# A nanobody against a DUF4376 domain-containing protein

The starting design was a 123-residue nanobody that sat against a DUF4376 domain-containing protein with all three CDR loops in contact. Residues are numbered sequentially along each chain, without an antibody scheme.

Target sequence: MIQHREDSIRGMRLERLGIQPPADWNDVEQVRAVKKQEIGAECSAAIYAGVDVGGSHYSLTEHDQTELMAQAQTVKEGAAAVPYHADGELCRMYPAEEFTALAQAATAHVFYHRTYCNHVNAWISRADLAELDSIKYGAELPADLKKSMAAIIAAAGGGDGA

Starting nanobody: QVQLQESGGGLVQAGGSLRLTCALSERARLMAAYGWFRQPPGKEREFVASLSSTGRYTHYTDSVKGRFTISRDNAENTLYLQMNSLKTEDTAVYYCAAGYNYYATTPELWKYWGQGTQVTVSS

This is the structural model for those sequences.
Amino acid sequence: MIQHREDSIRGMRLERLGIQPPADWNDVEQVRAVKKQEIGAECSAAIYAGVDVGGSHYSLTEHDQTELMAQAQTVKEGAAAVPYHADGELCRMYPAEEFTALAQAATAHVFYHRTYCNHVNAWISRADLAELDSIKYGAELPADLKKSMAAIIAAAGGGDGA
Amino acid sequence: QVQLQESGGGLVQAGGSLRLTCALSERARLMAAYGWFRQPPGKEREFVASLSSTGRYTHYTDSVKGRFTISRDNAENTLYLQMNSLKTEDTAVYYCAAGYNYYATTPELWKYWGQGTQVTVSS
Repeated sequence: MIQHREDSIRGMRLERLGIQPPADWNDVEQVRAVKKQEIGAECSAAIYAGVDVGGSHYSLTEHDQTELMAQAQTVKEGAAAVPYHADGELCRMYPAEEFTALAQAATAHVFYHRTYCNHVNAWISRADLAELDSIKYGAELPADLKKSMAAIIAAAGGGDGA
Repeated sequence: QVQLQESGGGLVQAGGSLRLTCALSERARLMAAYGWFRQPPGKEREFVASLSSTGRYTHYTDSVKGRFTISRDNAENTLYLQMNSLKTEDTAVYYCAAGYNYYATTPELWKYWGQGTQVTVSS
């Protein structure tokens, strides 16, 4: 009785996210697959919400990411300034140094969430049905995965710091 | 380039208050996040508090919630940590940091660091 009611509520939440609920809520592989889709949707939402840089806010939808990367490439090719705008502000010319800082923050934001999501997926892949209920976006990773994520982030940043 | 310098550390009795200051270079204004970490004697550096560059979002470790407040003065380009109701377990070297993600709690995710200031809380 309680399990069927909870499964129905969970199914409705998933459908609002555009995710098909599992056919069998007791099949751990089906529940894991659905949980990965939920976590993936939350990862995308966190990325798209964007970053605060230099006191301004920058959304990072897929279109924004494409536009930002195009301007970052123009800076790499030697442009002294590029046009861009923060959310709710007029377009202006950003000096190369300022735009590079924005691009670095955006890249770090995207990389953090993609790496975190990847590690949550590894956690999901080994979790039983009871543990799967506790896995939510933003949850602290188990110790081994937390260490793994920290090592990857450190390795990716080390070459840049030299 | 990006440079950070802490000050305001010292000796304080338990229950007392102390305000740490972090002077941010002009280049630090371009960062997305600022934070405070601490290293207790014989322990690893641990997260204390952070805020986003707009000040809109803050994050605190559980043991300091309600006692510590992170803030920034954009005109002075200065980051603060107001520490109230200090406990002996707050004794540590405190570091300010600048990075890209205010929600990051591991030191490896922060790019630039100050040199540290000692806070000692006596019983």

In CDR1, Arg27 formed a salt bridge with target Glu97, and Leu30 lay against the same helix. In CDR2, Ser52, Ser53 and Thr54 hydrogen-bonded to the target's Asp52–Gly55 strand and turn. In CDR3, Tyr100, Tyr103 and Leu109 covered a helical face spanning target Gln104 to His113 and including Ile153, while Lys111 paired with Asp160 in the target's tail.

All structures and binding effects described here were computed, not measured.

## CDR1 and CDR3 along the helices

The first design was p.Leu30Tyr/p.Asn101Leu/p.Lys111Tyr. Leu30 had packed against target Glu97, Glu98 and Ala101, Asn101 had grazed Ala108, His109 and Tyr112, and Lys111 had paired with Asp160. For this binder, predicted association was favored over the start, making it the running best. Tyr30 lay on the two glutamates, Leu101 packed where asparagine had only grazed, and Tyr111 rested on target Gly158 and Gly159. Binder Met31 also gained a backbone hydrogen bond to target Gly54. Leucine plausibly suited the partly nonpolar helical face, but no mutation could be credited alone.

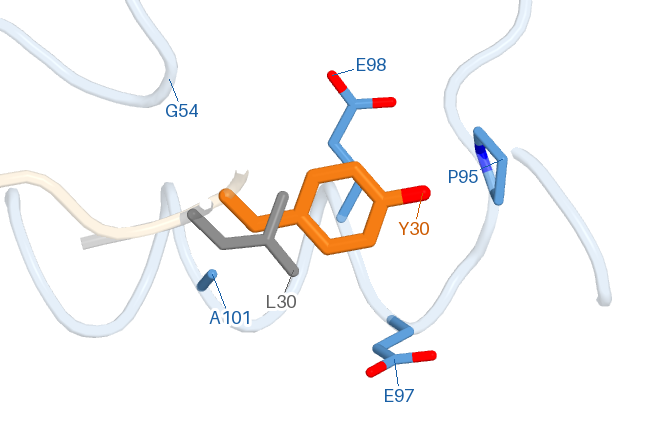
The p.Leu30Tyr site near target Glu97, Glu98 and Ala101, with the old side chain gray, the new one orange and target residues blue. These views use one predicted model apiece and draw its polar contacts as dashes; the description keeps to bonds found in a majority of the models.

Next, p.Met31Thr replaced the residue making that backbone bond to target Gly54. It made predicted binding much weaker. Thr31 hardly reached Gly54, and binder Ser53 lost part of its hold on the turn. The methionine side chain may have helped position both loops.

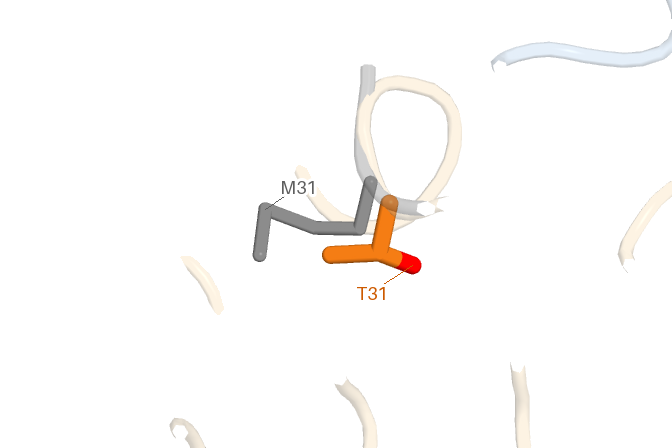
The p.Met31Thr site, with no target residue close enough to show.

The mutation p.Thr105Asn changed a CDR3 residue with no steady target contact. The modeled complex suggested essentially unchanged binding, and the running best stayed. Asn105 made no lasting contact either, which probably explained the tolerance.

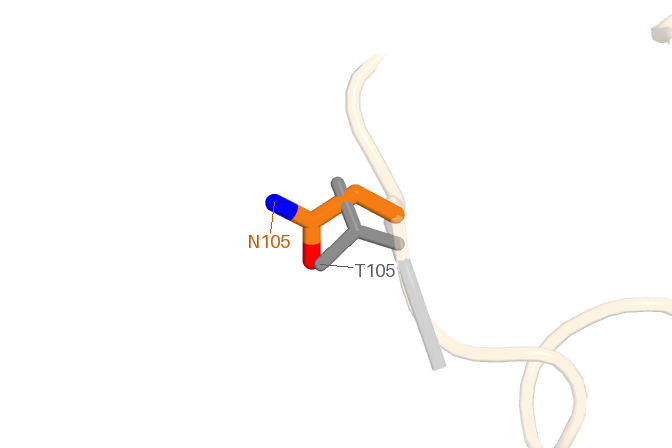
The p.Thr105Asn site, with no target residue in range.

## CDR1 and CDR2 at the acidic patch and the turn

In p.Arg27His/p.Tyr30Phe/p.Ser53Gly, the original residues had supplied the salt bridge to target Glu97, packing on Glu97 and Glu98, and hydrogen bonds to the Asp52–Gly55 backbone. Relative to the running best, the model disfavored complex formation. His27 kept a hydrogen bond to Glu97 and Phe30 still packed, but Gly53 only brushed the turn. Losing the charge pair or the serine hydroxyl could each have contributed.

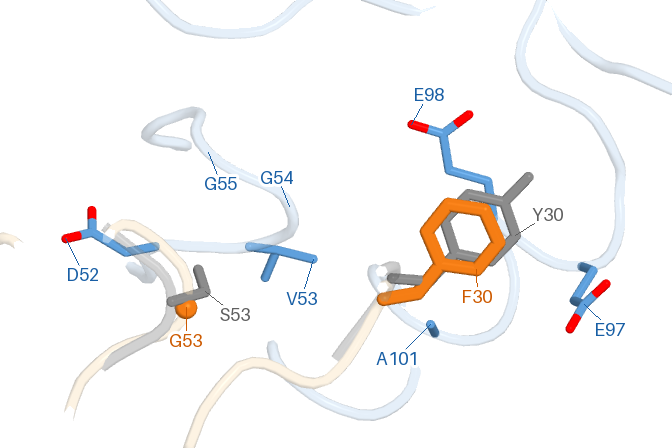
The p.Tyr30Phe and p.Ser53Gly sites beside target Asp52–Gly55, Glu97, Glu98 and Ala101.

The design p.Arg27Tyr/p.Arg56Lys/p.Tyr112Asp altered Arg27, paired with target Glu97; Arg56, bonded to Asp52 and His57; and Tyr112, at the edge of Asp160. This variant was expected to bind far less tightly than the running best. The model could not place it reliably, so any explanation was tentative: it removed both arginines that faced acidic residues and added negative charge near another.

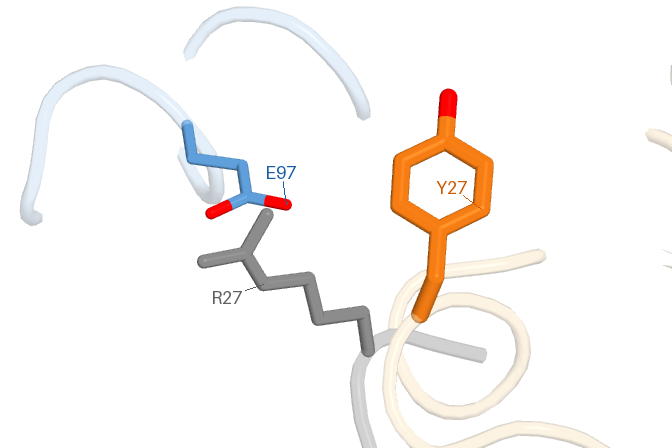
The p.Arg27Tyr site next to target Glu97.

With p.Tyr30Asp, the ring lying on target Glu97 and Glu98 became a carboxylate. Predicted association was disfavored relative to the running best. Asp30 sat close to Glu98, so repulsion probably compounded the lost packing.

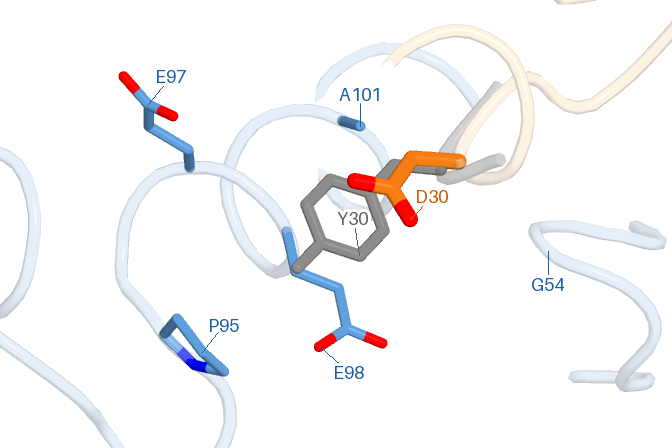
The p.Tyr30Asp site facing target Glu97, Glu98 and Ala101.

The design p.Ser53Asn/p.Leu101Tyr/p.Leu109Ile changed the serine bonded to the target's turn, the leucine on Ala108, His109 and Tyr112, and the leucine on Ile153. Together these made computed binding much weaker. No dependable pose emerged; larger side chains at binder positions 53 and 101 may have crowded the interface.

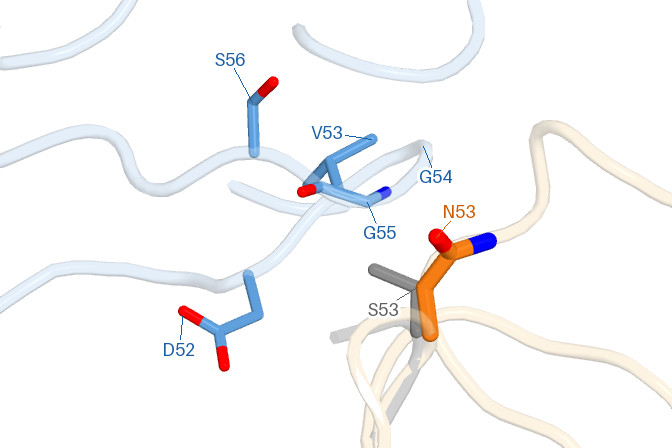
The p.Ser53Asn variant laid onto the earlier design's pose, beside target Asp52–Ser56.

## CDR1 and the CDR3 edge near the target's tail

Before p.Met31Ala/p.Ala32Val/p.Tyr111Ser, Met31 had bonded to target Gly54, Ala32 had packed on Val53, and Tyr111 had lain on Gly158 and Gly159. The modeled complex suggested greatly loosened binding. Val32 additionally reached target Ala105, but Ala31 lost steady contact, Ser111 only skimmed Gly161, and binder Arg27 lost its salt bridge. CDR1 may have shifted, again without its methionine.

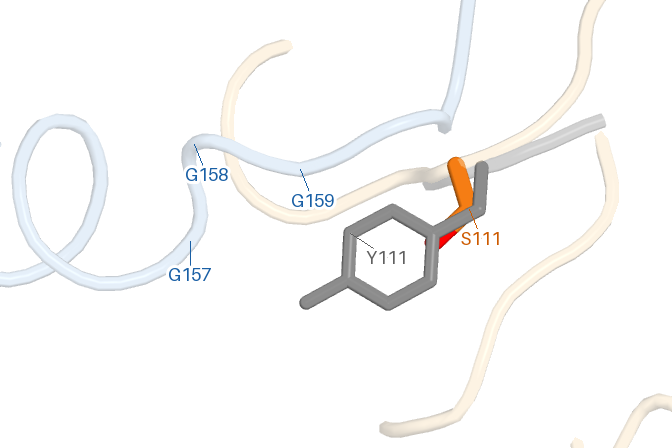
The p.Tyr111Ser site by target Gly157–Gly159.

The mutation p.Glu108Gln neutralized a side chain that had just reached target Ala154. It seemed to leave predicted complex formation unaffected and was not kept. Gln108 merely brushed target Gly159 and Asp160, suggesting that charge mattered little here.

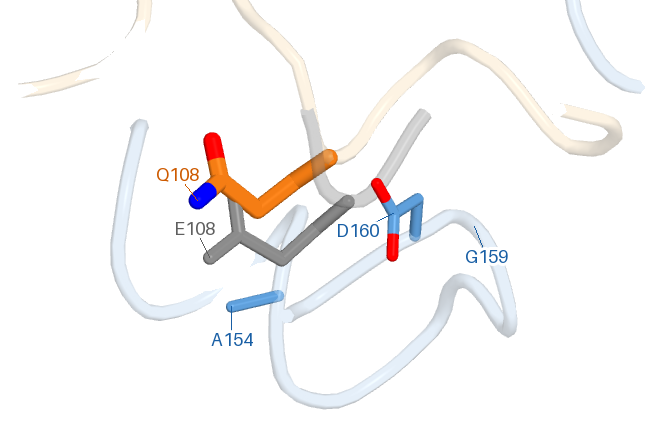
The p.Glu108Gln site near target Ala154, Gly159 and Asp160.

In p.Arg29Lys/p.Leu101Asn/p.Tyr111Lys, Arg29 had grazed target Gly54, Leu101 had packed on the helical face, and Tyr111 had rested on the tail glycines. The variant was expected to bind much less tightly than the running best. Both lysines made only glancing contacts, Asn101 barely met the helix, and binder Arg56 lost its bonds to target Asp52 and His57. Lost leucine packing was one plausible cause.

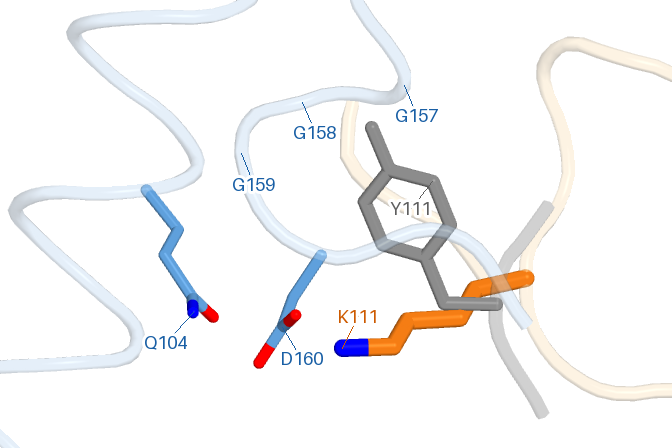
The p.Tyr111Lys site among target Gln104 and Gly157–Asp160.

The mutation p.Ala28Ser added a hydroxyl to a CDR1 residue without steady target contact. For this binder, computed association was disfavored relative to the running best. Ser28 also stayed clear of the target, and although binder Arg56 lost its hydrogen bond to target His57, the contacts gave no clear explanation.

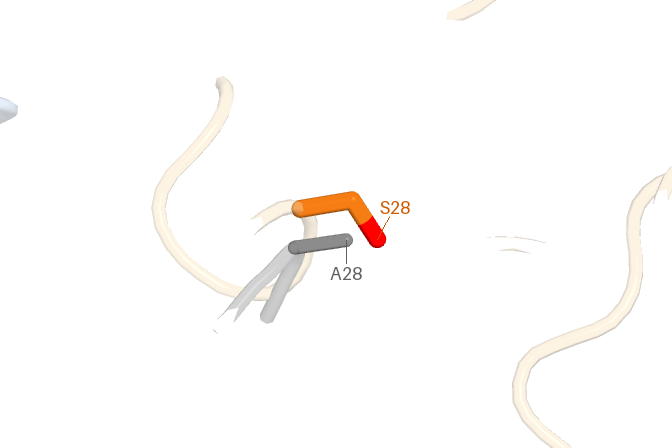
The p.Ala28Ser site, with no target residue near enough to draw.

Then p.Tyr111Lys was tried alone, removing the ring from target Gly158 and Gly159. It made predicted binding stronger and became the running best. Lys111 lightly touched target Gln104 and Asp160; a flexible positive side chain may have suited the acidic tail, although no steady salt bridge appeared. This pointed to p.Leu30Tyr, p.Asn101Leu or both for the first design's gain, and to p.Arg29Lys or p.Leu101Asn for the loss when they accompanied Lys111.

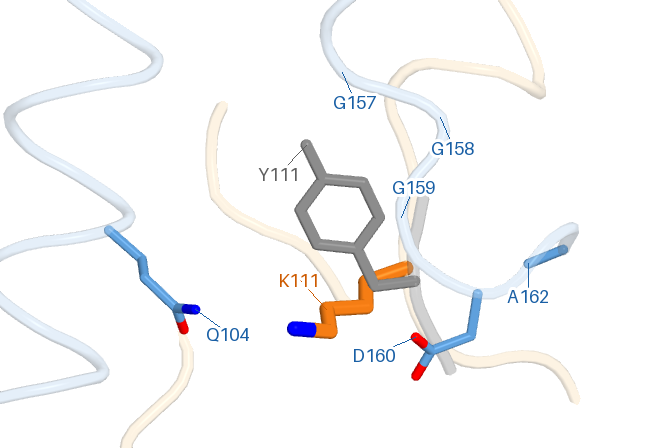
The p.Tyr111Lys site with target Gln104, Gly157–Asp160 and Ala162.

## The CDR2 turn contact and the interface rim

The mutation p.Ser53Thr added a methyl group to the serine that bonded to the target's Asp52–Gly55 backbone. The modeled complex suggested looser binding than the running best. Of those hydrogen bonds, Thr53 kept only the one to Gly54. The branch probably kept the hydroxyl from settling into the turn.

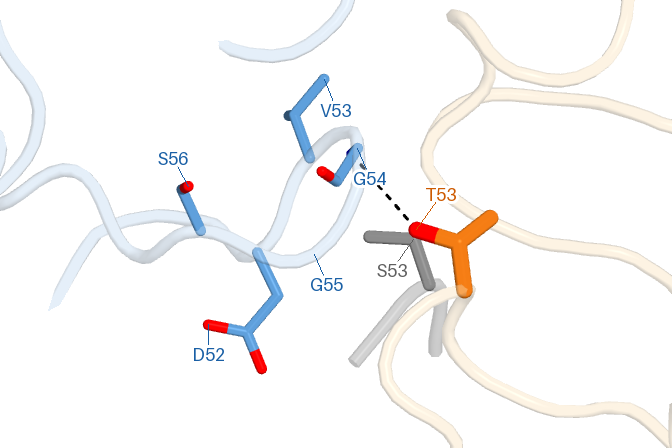
The p.Ser53Thr site against target Asp52–Ser56.

With p.Glu108Met, a nonpolar chain replaced the glutamate skimming target Ala154 and Gly158. Predicted complex formation seemed unaffected, so the running best stood. Met108 packed on Ala154 and made a backbone hydrogen bond to target Gly159, while binder Arg56 lost its bond to target His57. Extra contact at this rim apparently bought little.

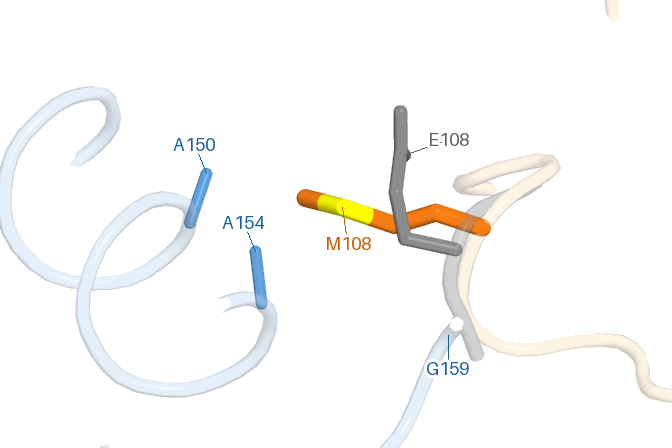
The p.Glu108Met site near target Ala150, Ala154 and Gly159.

The mutation p.Ser53Tyr put an aromatic ring in place of the serine bonded to the target's turn. This variant was expected to bind far less tightly than the running best. Tyr53 lay on target Gly54 and Gly55 without hydrogen bonding, and binder Met31 and Thr54 lost their bonds to target Gly54 and Asp52, respectively. The ring probably pushed its neighbors away.

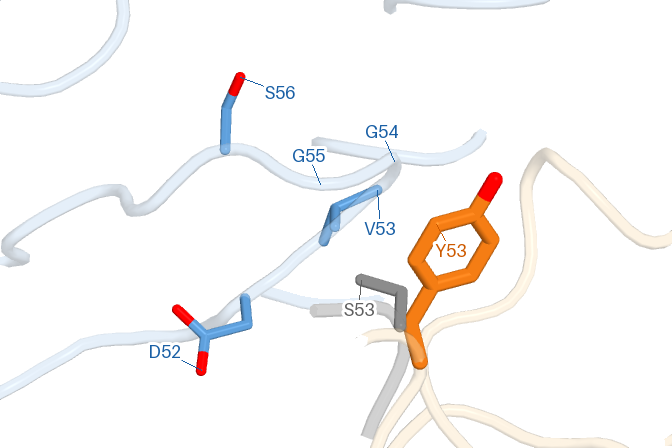
The p.Ser53Tyr site beside target Asp52–Ser56.

The design p.Tyr30Gln/p.Ser53Pro/p.Tyr100Leu replaced the ring on target Glu97 and Glu98, the serine at the turn, and a tyrosine that bonded to Gln104 and packed on Ala105. Its predicted association was strongly disfavored relative to the running best. Gln30 bonded to Glu97, but Pro53 and Leu100 offered only packing, and CDR1 lost its hold on target Val53 and Gly54. New packing apparently could not replace the polar network.

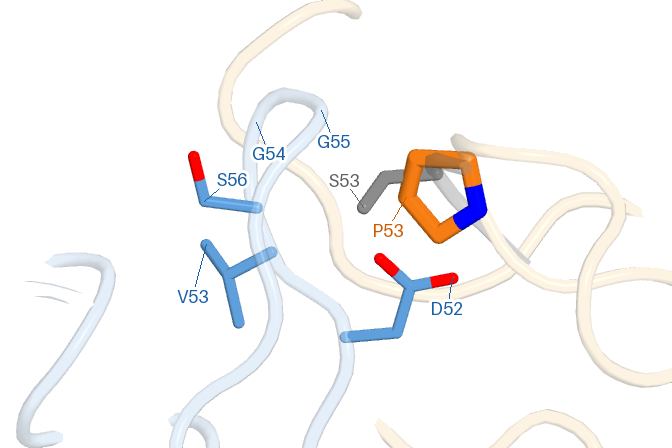
The p.Ser53Pro site at target Asp52–Ser56.

In p.Ser53Gly/p.Arg56His/p.Lys111Arg, Ser53 had held the target's turn, Arg56 had bonded to Asp52 and His57, and Lys111 had brushed Gln104 and Asp160. These mutations made computed binding much weaker. Gly53 had just a backbone bond to target Gly55, His56 scarcely reached Asp52, and Arg111 only skimmed the tail. The combined CDR2 losses were the likeliest reason.

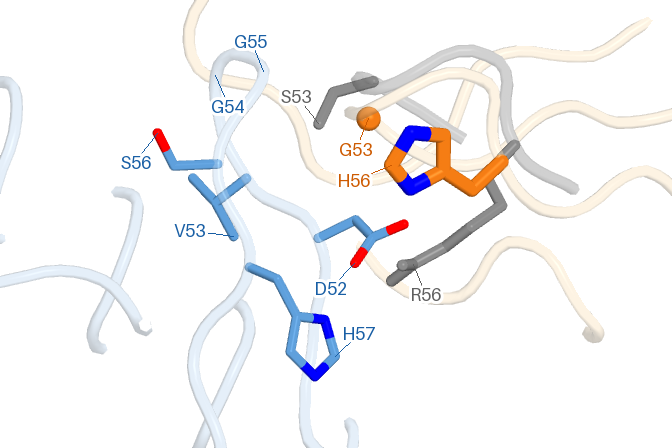
The p.Ser53Gly and p.Arg56His sites along target Asp52–His57.

## What the target wants from a binder

The best design overall was p.Leu30Tyr/p.Asn101Leu, with Lys111 restored. It was predicted to bind far better than the start, with a moderately confident interface.

Final nanobody: QVQLQESGGGLVQAGGSLRLTCALSERARYMAAYGWFRQPPGKEREFVASLSSTGRYTHYTDSVKGRFTISRDNAENTLYLQMNSLKTEDTAVYYCAAGYLYYATTPELWKYWGQGTQVTVSS

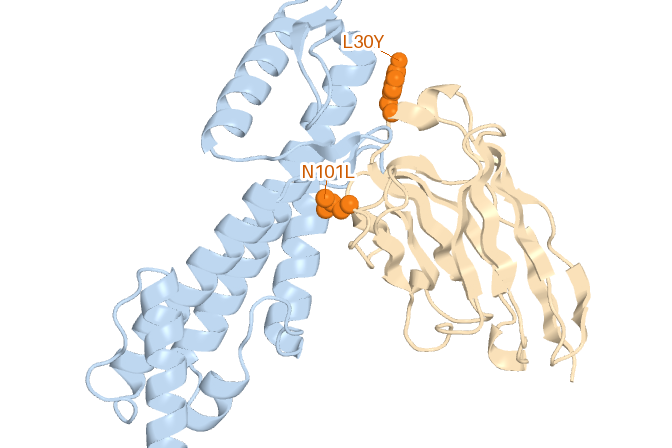
The final complex, with the target pale blue, the binder pale orange and side chains that differ from the start as orange spheres.

At the target's Asp52–Gly55 turn, the predictions favored a small hydrogen-bonding side chain: every design replacing binder Ser53 fared worse. Binder Met31, Ala32 and Thr54 surrounded that contact, and even threonine in place of Met31 was costly.

At target Glu97 and Asp52, they favored binder Arg27 and Arg56, although these were only changed alongside other residues. Binder position 30 suited an uncharged packing group such as tyrosine.

On the helical face, the favored design combined nonpolar Leu101 and Leu109 with Tyr100 and Tyr103, which both packed and hydrogen-bonded to the target. Near the tail, lysine was preferred to tyrosine at binder position 111, while positions 105 and 108 tolerated the changes tried.

The predictions argued against negative charge beside target Glu98, bulk or branching at binder position 53, and assuming that a residue without contacts, such as binder Ala28, was free to change.